A minibinder for a flavin reductase-like protein from Monomorium pharaonis

The target, flavin reductase (NADPH)-like isoform X1: MKRVVIFGSTGVIGLCSLRTAVEKSNFYYPVHFFKRSPTTRSDNLRGLEVRVLVRDKNKIPKDLIDKVEVVVGNVTNAEDVAKAVAGTDAVVVILGTGKDLSPTTVLSEGMQNIINAMKAHNVELVSVCLSGFLFYTLEETPAVCKDVTIEHQRMFDITKSSGLKSTKVQVHCYD

The starting binder, 72 residues long: MIEIEEEENSITLTNPDTGLRLRLQNDPEHNIIILQPFPKDPDDPIAPFTEEDIRAFRKFFDEMFDLILERG

Predicted structure:
Amino acid sequence: MKRVVIFGSTGVIGLCSLRTAVEKSNFYYPVHFFKRSPTTRSDNLRGLEVRVLVRDKNKIPKDLIDKVEVVVGNVTNAEDVAKAVAGTDAVVVILGTGKDLSPTTVLSEGMQNIINAMKAHNVELVSVCLSGFLFYTLEETPAVCKDVTIEHQRMFDITKSSGLKSTKVQVHCYD
Amino acid sequence: MIEIEEEENSITLTNPDTGLRLRLQNDPEHNIIILQPFPKDPDDPIAPFTEEDIRAFRKFFDEMFDLILERG
Repeated sequence: MKRVVIFGSTGVIGLCSLRTAVEKSNFYYPVHFFKRSPTTRSDNLRGLEVRVLVRDKNKIPKDLIDKVEVVVGNVTNAEDVAKAVAGTDAVVVILGTGKDLSPTTVLSEGMQNIINAMKAHNVELVSVCLSGFLFYTLEETPAVCKDVTIEHQRMFDITKSSGLKSTKVQVHCYD
Repeated sequence: MIEIEEEENSITLTNPDTGLRLRLQNDPEHNIIILQPFPKDPDDPIAPFTEEDIRAFRKFFDEMFDLILERG
């Protein structure tokens, strides 16, 4: 059983992630489990235990609220983030600003808090959702998206320089 | 329907009707999973997602969580 915490779980993309994670909280039997015993079936050996950090519990769909562990808090509050990360095996980051495309540092502040908490609690696996525009120059980025893209670049830089593993962690954006 | 292209350490899901493209990159050496949604329309990146787009995101995350469950 693996415990994951999802940051950014209540936006459109985040809810897709949350619903998918909850579906995997049940029995999971990987396709390449070639060593399975002919007489044995693994019931509940592998599955996700799902934690979320949300500012408002009421944004979690009613059909999911009893299926996840909820931490109420703000990603920009280091203590809230530490509480959310503690005891997890992996962190999933799907932070966004929704429809607000104005300049902000909220996402990078959140990412820094997440990285700090991961180090403090020896959590080494991170999945981070980053804008595809990071592969383009700012001149090639739509004007309306430039400020959000800059903020995603900050998140990438923080994650890349984090040292989460004993070797230097590198986040590679392949084409 | 959603098109799927698999490579050694990546999977790309494409909705050919909307142009939505979702790329997952797995770096097992560094224990990092990179999730990269590419906007459907560079000139209108906030366009609403269709039902087919939502299904693509669901499959995208299905692959991601399978990798998390398999890493150990």

The binder's fourth strand pairs with the target strand running through V126, V128 and L130, ending near target G132 and F135. The binder's helix lies against the target helix bearing I13, C16, T20 and K24. Structures and effects alike are computed, not measured: each outcome rests on a model's assessment of the interface.

Step 1. D66S and I68Q alter the binder's helix, where D66 forms a salt bridge with target K24 and touches Y28, and I68 rests against target L125. Under these changes, predicted affinity falls steeply, and the starting design remains the running best. The model cannot place the variant reliably. Losing a charge pair and making a hydrophobic contact polar could each be responsible.

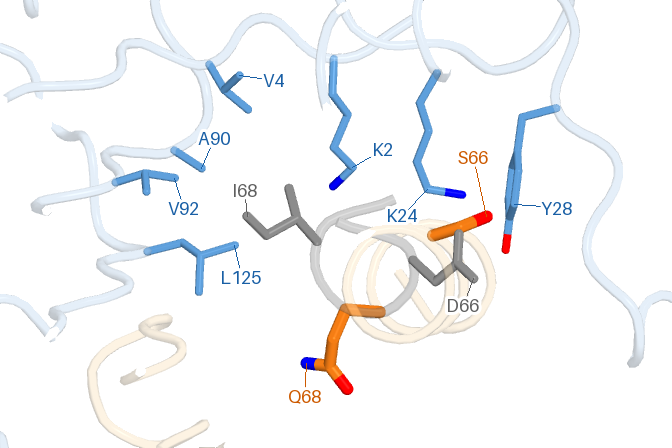
I68Q and D66S, laid onto the earlier design's pose near target K24, Y28 and L125, with old side chains gray, new ones orange and target residues blue. These views use one predicted model apiece and draw its polar contacts as dashes; some don't hold up in repeat predictions, and the text doesn't count them.

Step 2. P37V changes a strand proline that touches target C129 and bonds to the G132 backbone; D62S removes a helix salt bridge to target K24. The pair makes predicted binding stronger and is carried forward. The binder shifts, V37 adds a backbone hydrogen bond to target L130, and S62 hydrogen-bonds to K24. Valine has the backbone NH that proline lacks, so better strand pairing is a plausible cause, although D62S may contribute.

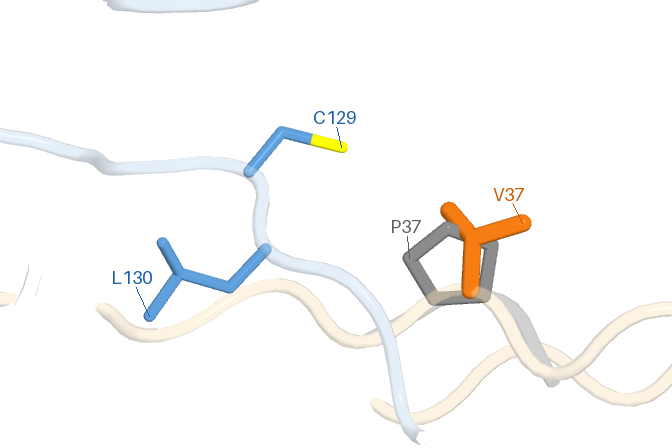
P37V beside target C129 and L130.

Step 3. F61L shrinks a helix residue that lies against target I13, C16, S17, T20 and I94. Relative to the running best, it is predicted to make a poorer binder and is dropped. The pose shifts, and L61 reaches neither I13 nor I94. Leucine is probably too small to fill this largely hydrophobic hollow.

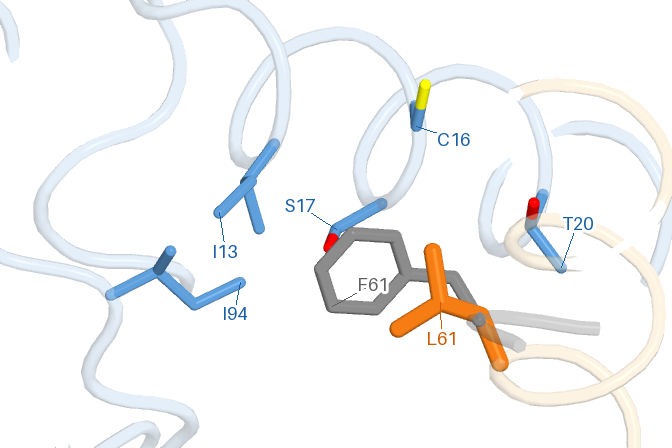
F61L among target I13, C16, S17, T20 and I94.

Step 4. N9W, I11Y and F65V come together. Binder N9, in a loop, grazes target F34; strand residue I11 touches target F33; and helix residue F65 covers target S17, T20, A21, K24 and L48. In the model, the set seems to strongly disfavor complex formation, and it is discarded. W9 finds no lasting partner, Y11 touches F34, and V65 keeps only K24. As the pose shifts, binder F61 also loses target I13 and C16. The lost bulk at 65 is the likeliest cause, though it is not isolated.

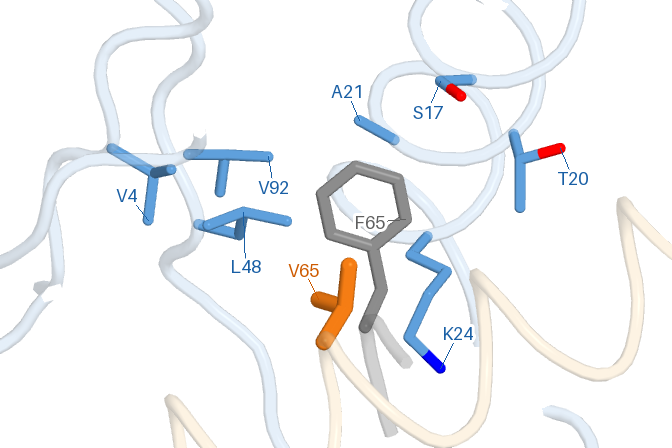
F65V near target S17, T20, A21, K24 and L48.

Step 5. G72L adds a side chain to the binder's last residue, which only brushes target K2. Given this change, the model expects improved binding, and the variant becomes the running best. L72 settles against target K2, D89, A90 and L125, while binder L69 leaves target G47 and L48. Leucine probably buries nonpolar surface that glycine leaves exposed.

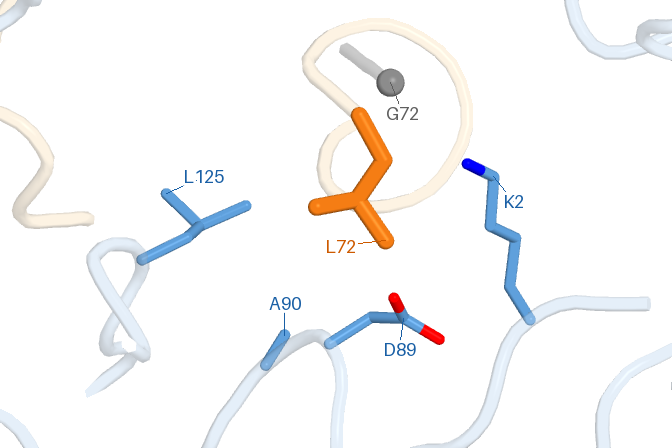
G72L with target K2, D89, A90 and L125.

Step 6. Q36F and F38W alter the pairing strand, where Q36 touches target F135 and F38 touches target G132; E63A shortens a helix residue that hardly meets target F33. Under these changes, predicted affinity rises, and all three are kept. F36 and W38 both lie against G132 and F135, W38 hydrogen-bonds to the G132 backbone, and A63 has no persistent contact. Flat rings should suit a patch formed by glycine and phenylalanine, but the gain belongs to the set.

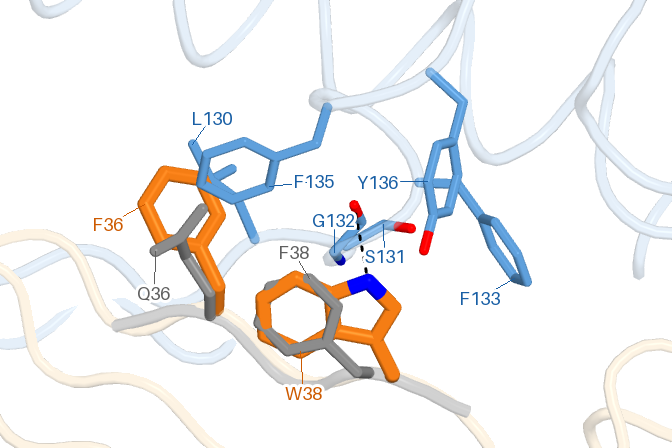
Q36F and F38W near target G132, F133 and F135.

Step 7. W38F replaces the tryptophan bonded to target G132 and resting on F135, and I46R changes a loop residue touching target K99. The pair makes predicted binding about the same and is not adopted. F38 loses the hydrogen bond but adds target Y136, while R46 bonds to the K99 backbone and reaches target L101. The effects may be small, or may cancel.

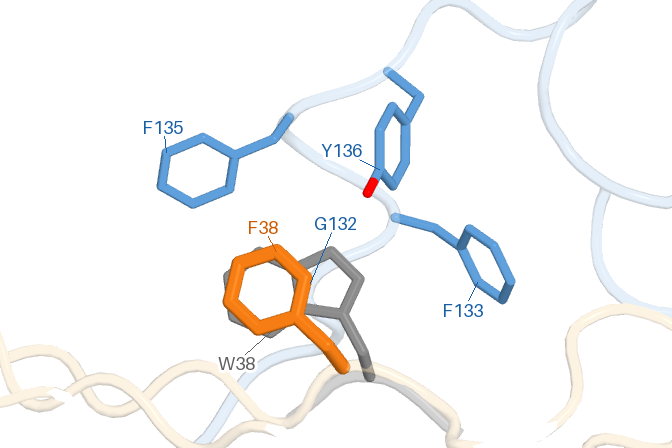
W38F near target G132, F135 and Y136.

Step 8. L35A trims a strand residue that touches target C129 and pairs with the backbone of V128 and L130; W38F again replaces the tryptophan at target G132 and F135. Relative to the running best, the variant is a roughly equivalent binder in the model and is set aside. A35 keeps the same contacts, and F38 still covers G132 and F135. Position 35 seems to work mainly through its backbone.

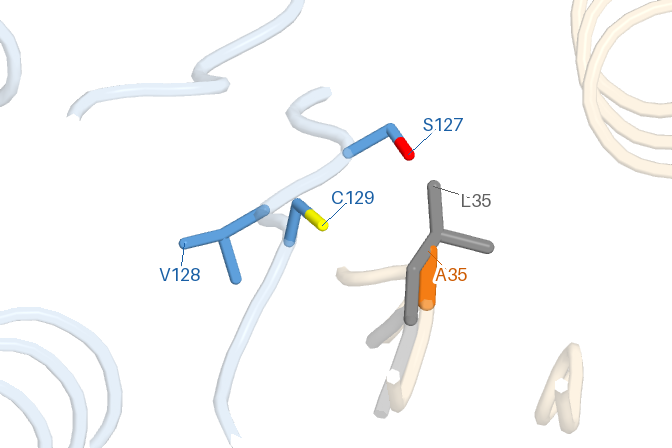
L35A beside target V128 and C129.

Step 9. I32Y changes a strand residue against target T159 and K160. In the binder's loop, D43T alters a residue skimming target P142 and V144, and F49Y one lying on target V12 and I13. The set seems to leave predicted complex formation unaffected, so the running best stands. Y32 and Y49 keep their partners, T43 merely grazes V144, and binder D27 loses its salt bridge to target K160. Both sites apparently have room for tyrosine.

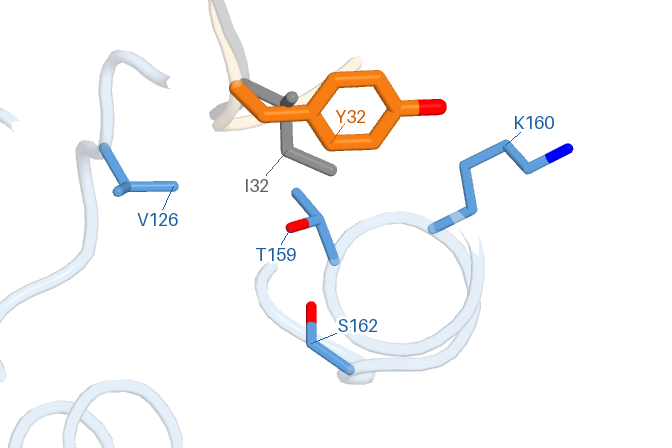
I32Y near target T159 and K160.

Step 10. E29D, W38H and L69V come together. Binder loop residue E29 has faint contact with target K165 and S166, W38 sits on target G132 and F135, and helix residue L69 touches target K2. Given these changes, the model expects diminished binding, and none is kept. D29 gains a backbone bond with S166, H38 stays in place without its hydrogen bond, and V69 turns to target Y28. The smaller, more polar ring at 38 or the shorter branched residue in the helix may explain the loss.

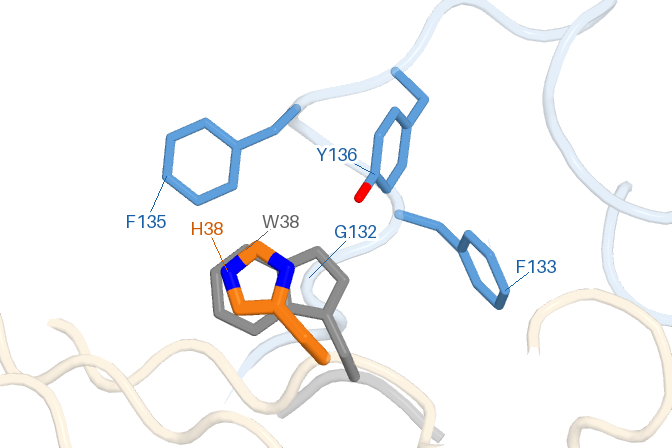
W38H near target G132 and F135.

Step 11. D43E lengthens the loop residue skimming target P142 and V144, and K59L replaces a helix lysine with no regular partner. Under these changes, predicted affinity scarcely moves, and the running best stays. E43 remains marginal, while L59 meets target F27 and Y29. Added hydrophobic contact here, probably at the rim of the site, brings no evident benefit.

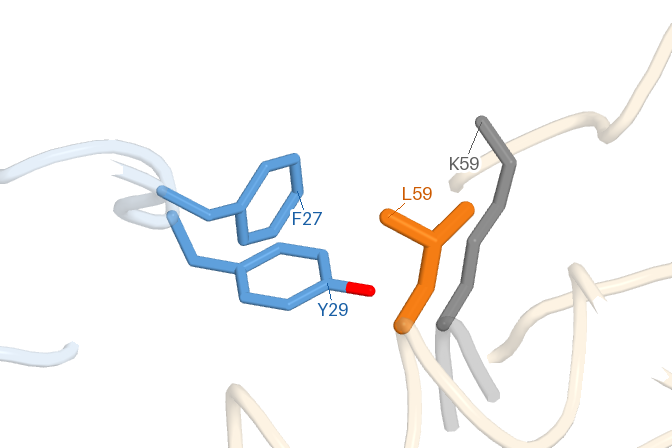
K59L with target F27 and Y29.

Step 12. R21M removes a hydrogen bond from the binder's third strand to target Y136, and I68R replaces the isoleucine against target L125. The pair makes predicted binding weaker and is dropped. M21 has no stable contact; R68 keeps L125 and hydrogen-bonds to target S127 and the V126 backbone. Binder N31 loses its backbone-directed bonds to target E124 and K165. Those losses, the missing Y136 bond, or a charge in nonpolar surroundings may outweigh the new bonds.

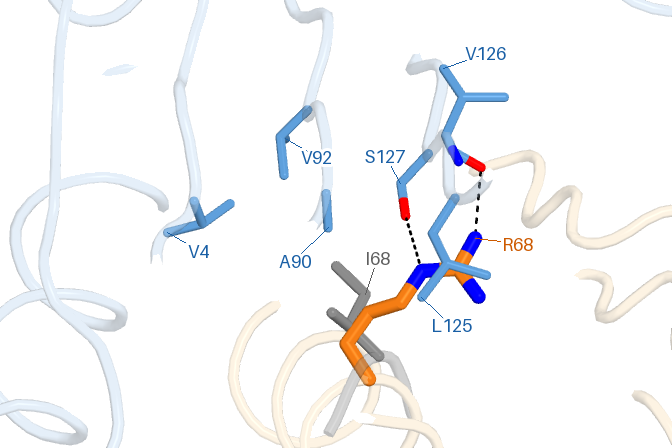
I68R near target L125, V126 and S127.

Step 13. W38F now comes alone, replacing the tryptophan that bonds to target G132 and lies on F135. Relative to the running best, it gives an essentially equivalent binder by prediction, and W38 stays. F38 covers the same residues without the hydrogen bond. That bond therefore appears dispensable, and the gain in step 6 more likely comes from Q36F, E63A or both.

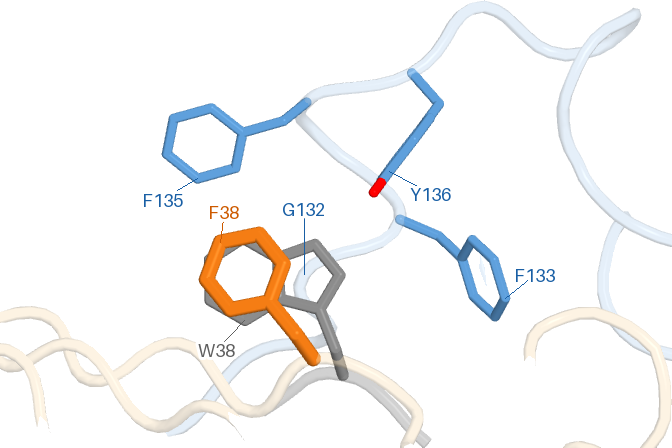
W38F beside target G132, F133 and F135.

Step 14. R58L replaces a helix arginine that touches target C16 and R19, hydrogen-bonds to T20 and forms a salt bridge with E23. It seems to leave modelled complex formation much as it is, and is not carried forward. L58 retains only C16. The polar links may be exposed to water, where they yield little net gain.

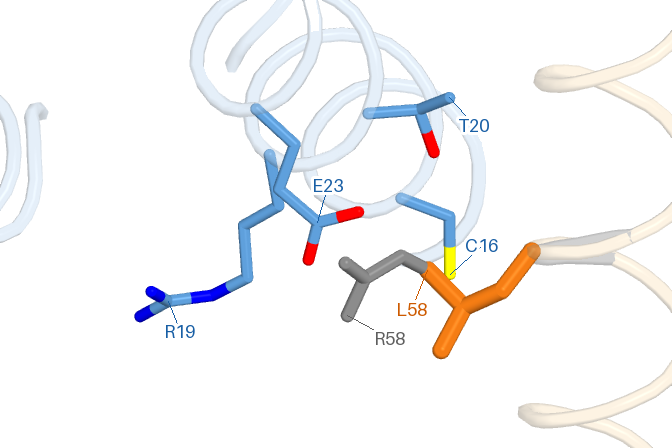
R58L near target C16, R19, T20 and E23.

Step 15. F57V, F61Y and I68M all alter the binder's helix. F57 rests on target I13 and C16, F61 spans those residues plus S17, T20 and I94, and I68 touches target L125. Given these changes, the model expects greatly diminished binding, and the running best holds. V57 keeps its partners, Y61 loses C16, and M68 adds target A90, V92 and S127. These contacts hardly explain so large a fall; reduced bulk at 57 or a buried hydroxyl at 61 may be involved.

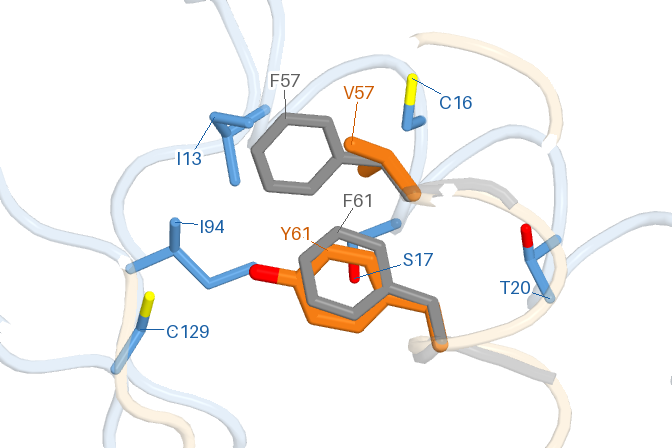
F61Y and F57V near target I13, C16, T20 and I94.

The best design is that of step 6, carrying Q36F, P37V, F38W, D62S, E63A and G72L. Its interface is confidently modelled, and it is predicted to bind far better than the start.

Its sequence: MIEIEEEENSITLTNPDTGLRLRLQNDPEHNIIILFVWPKDPDDPIAPFTEEDIRAFRKFFSAMFDLILERL

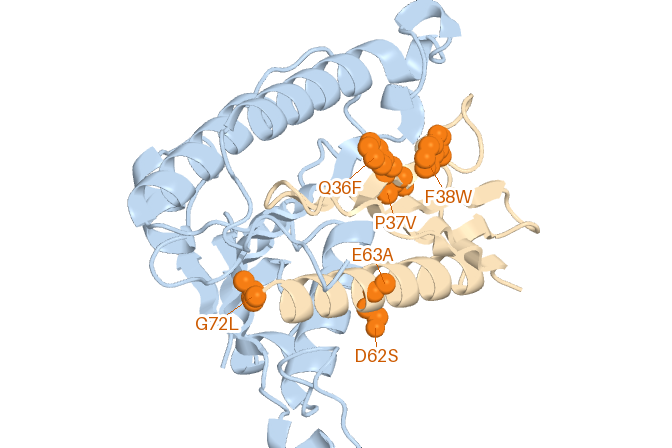
The whole final complex, with the target pale blue, the binder pale orange and side chains that differ from the start as orange spheres.

For this target, the predictions favor a binder strand that pairs from target V126 through G132, with a backbone NH available at binder position 37. They favor aromatic rings at binder 36 and 38 over target G132 and F135, with phenylalanine or tryptophan serving equally at 38. On the helix, they favor phenylalanine at 61 and, less certainly, at 57 and 65, followed by leucine at 72 against target A90 and L125. Binder positions 32, 35, 43, 46, 49, 58 and 59 appear more tolerant.

The predictions argue against shrinking the helix's aromatic residues. They also suggest caution over replacing binder I68 or D66, though these positions change only alongside others. An extra hydrogen bond or contact does not by itself promise stronger predicted binding.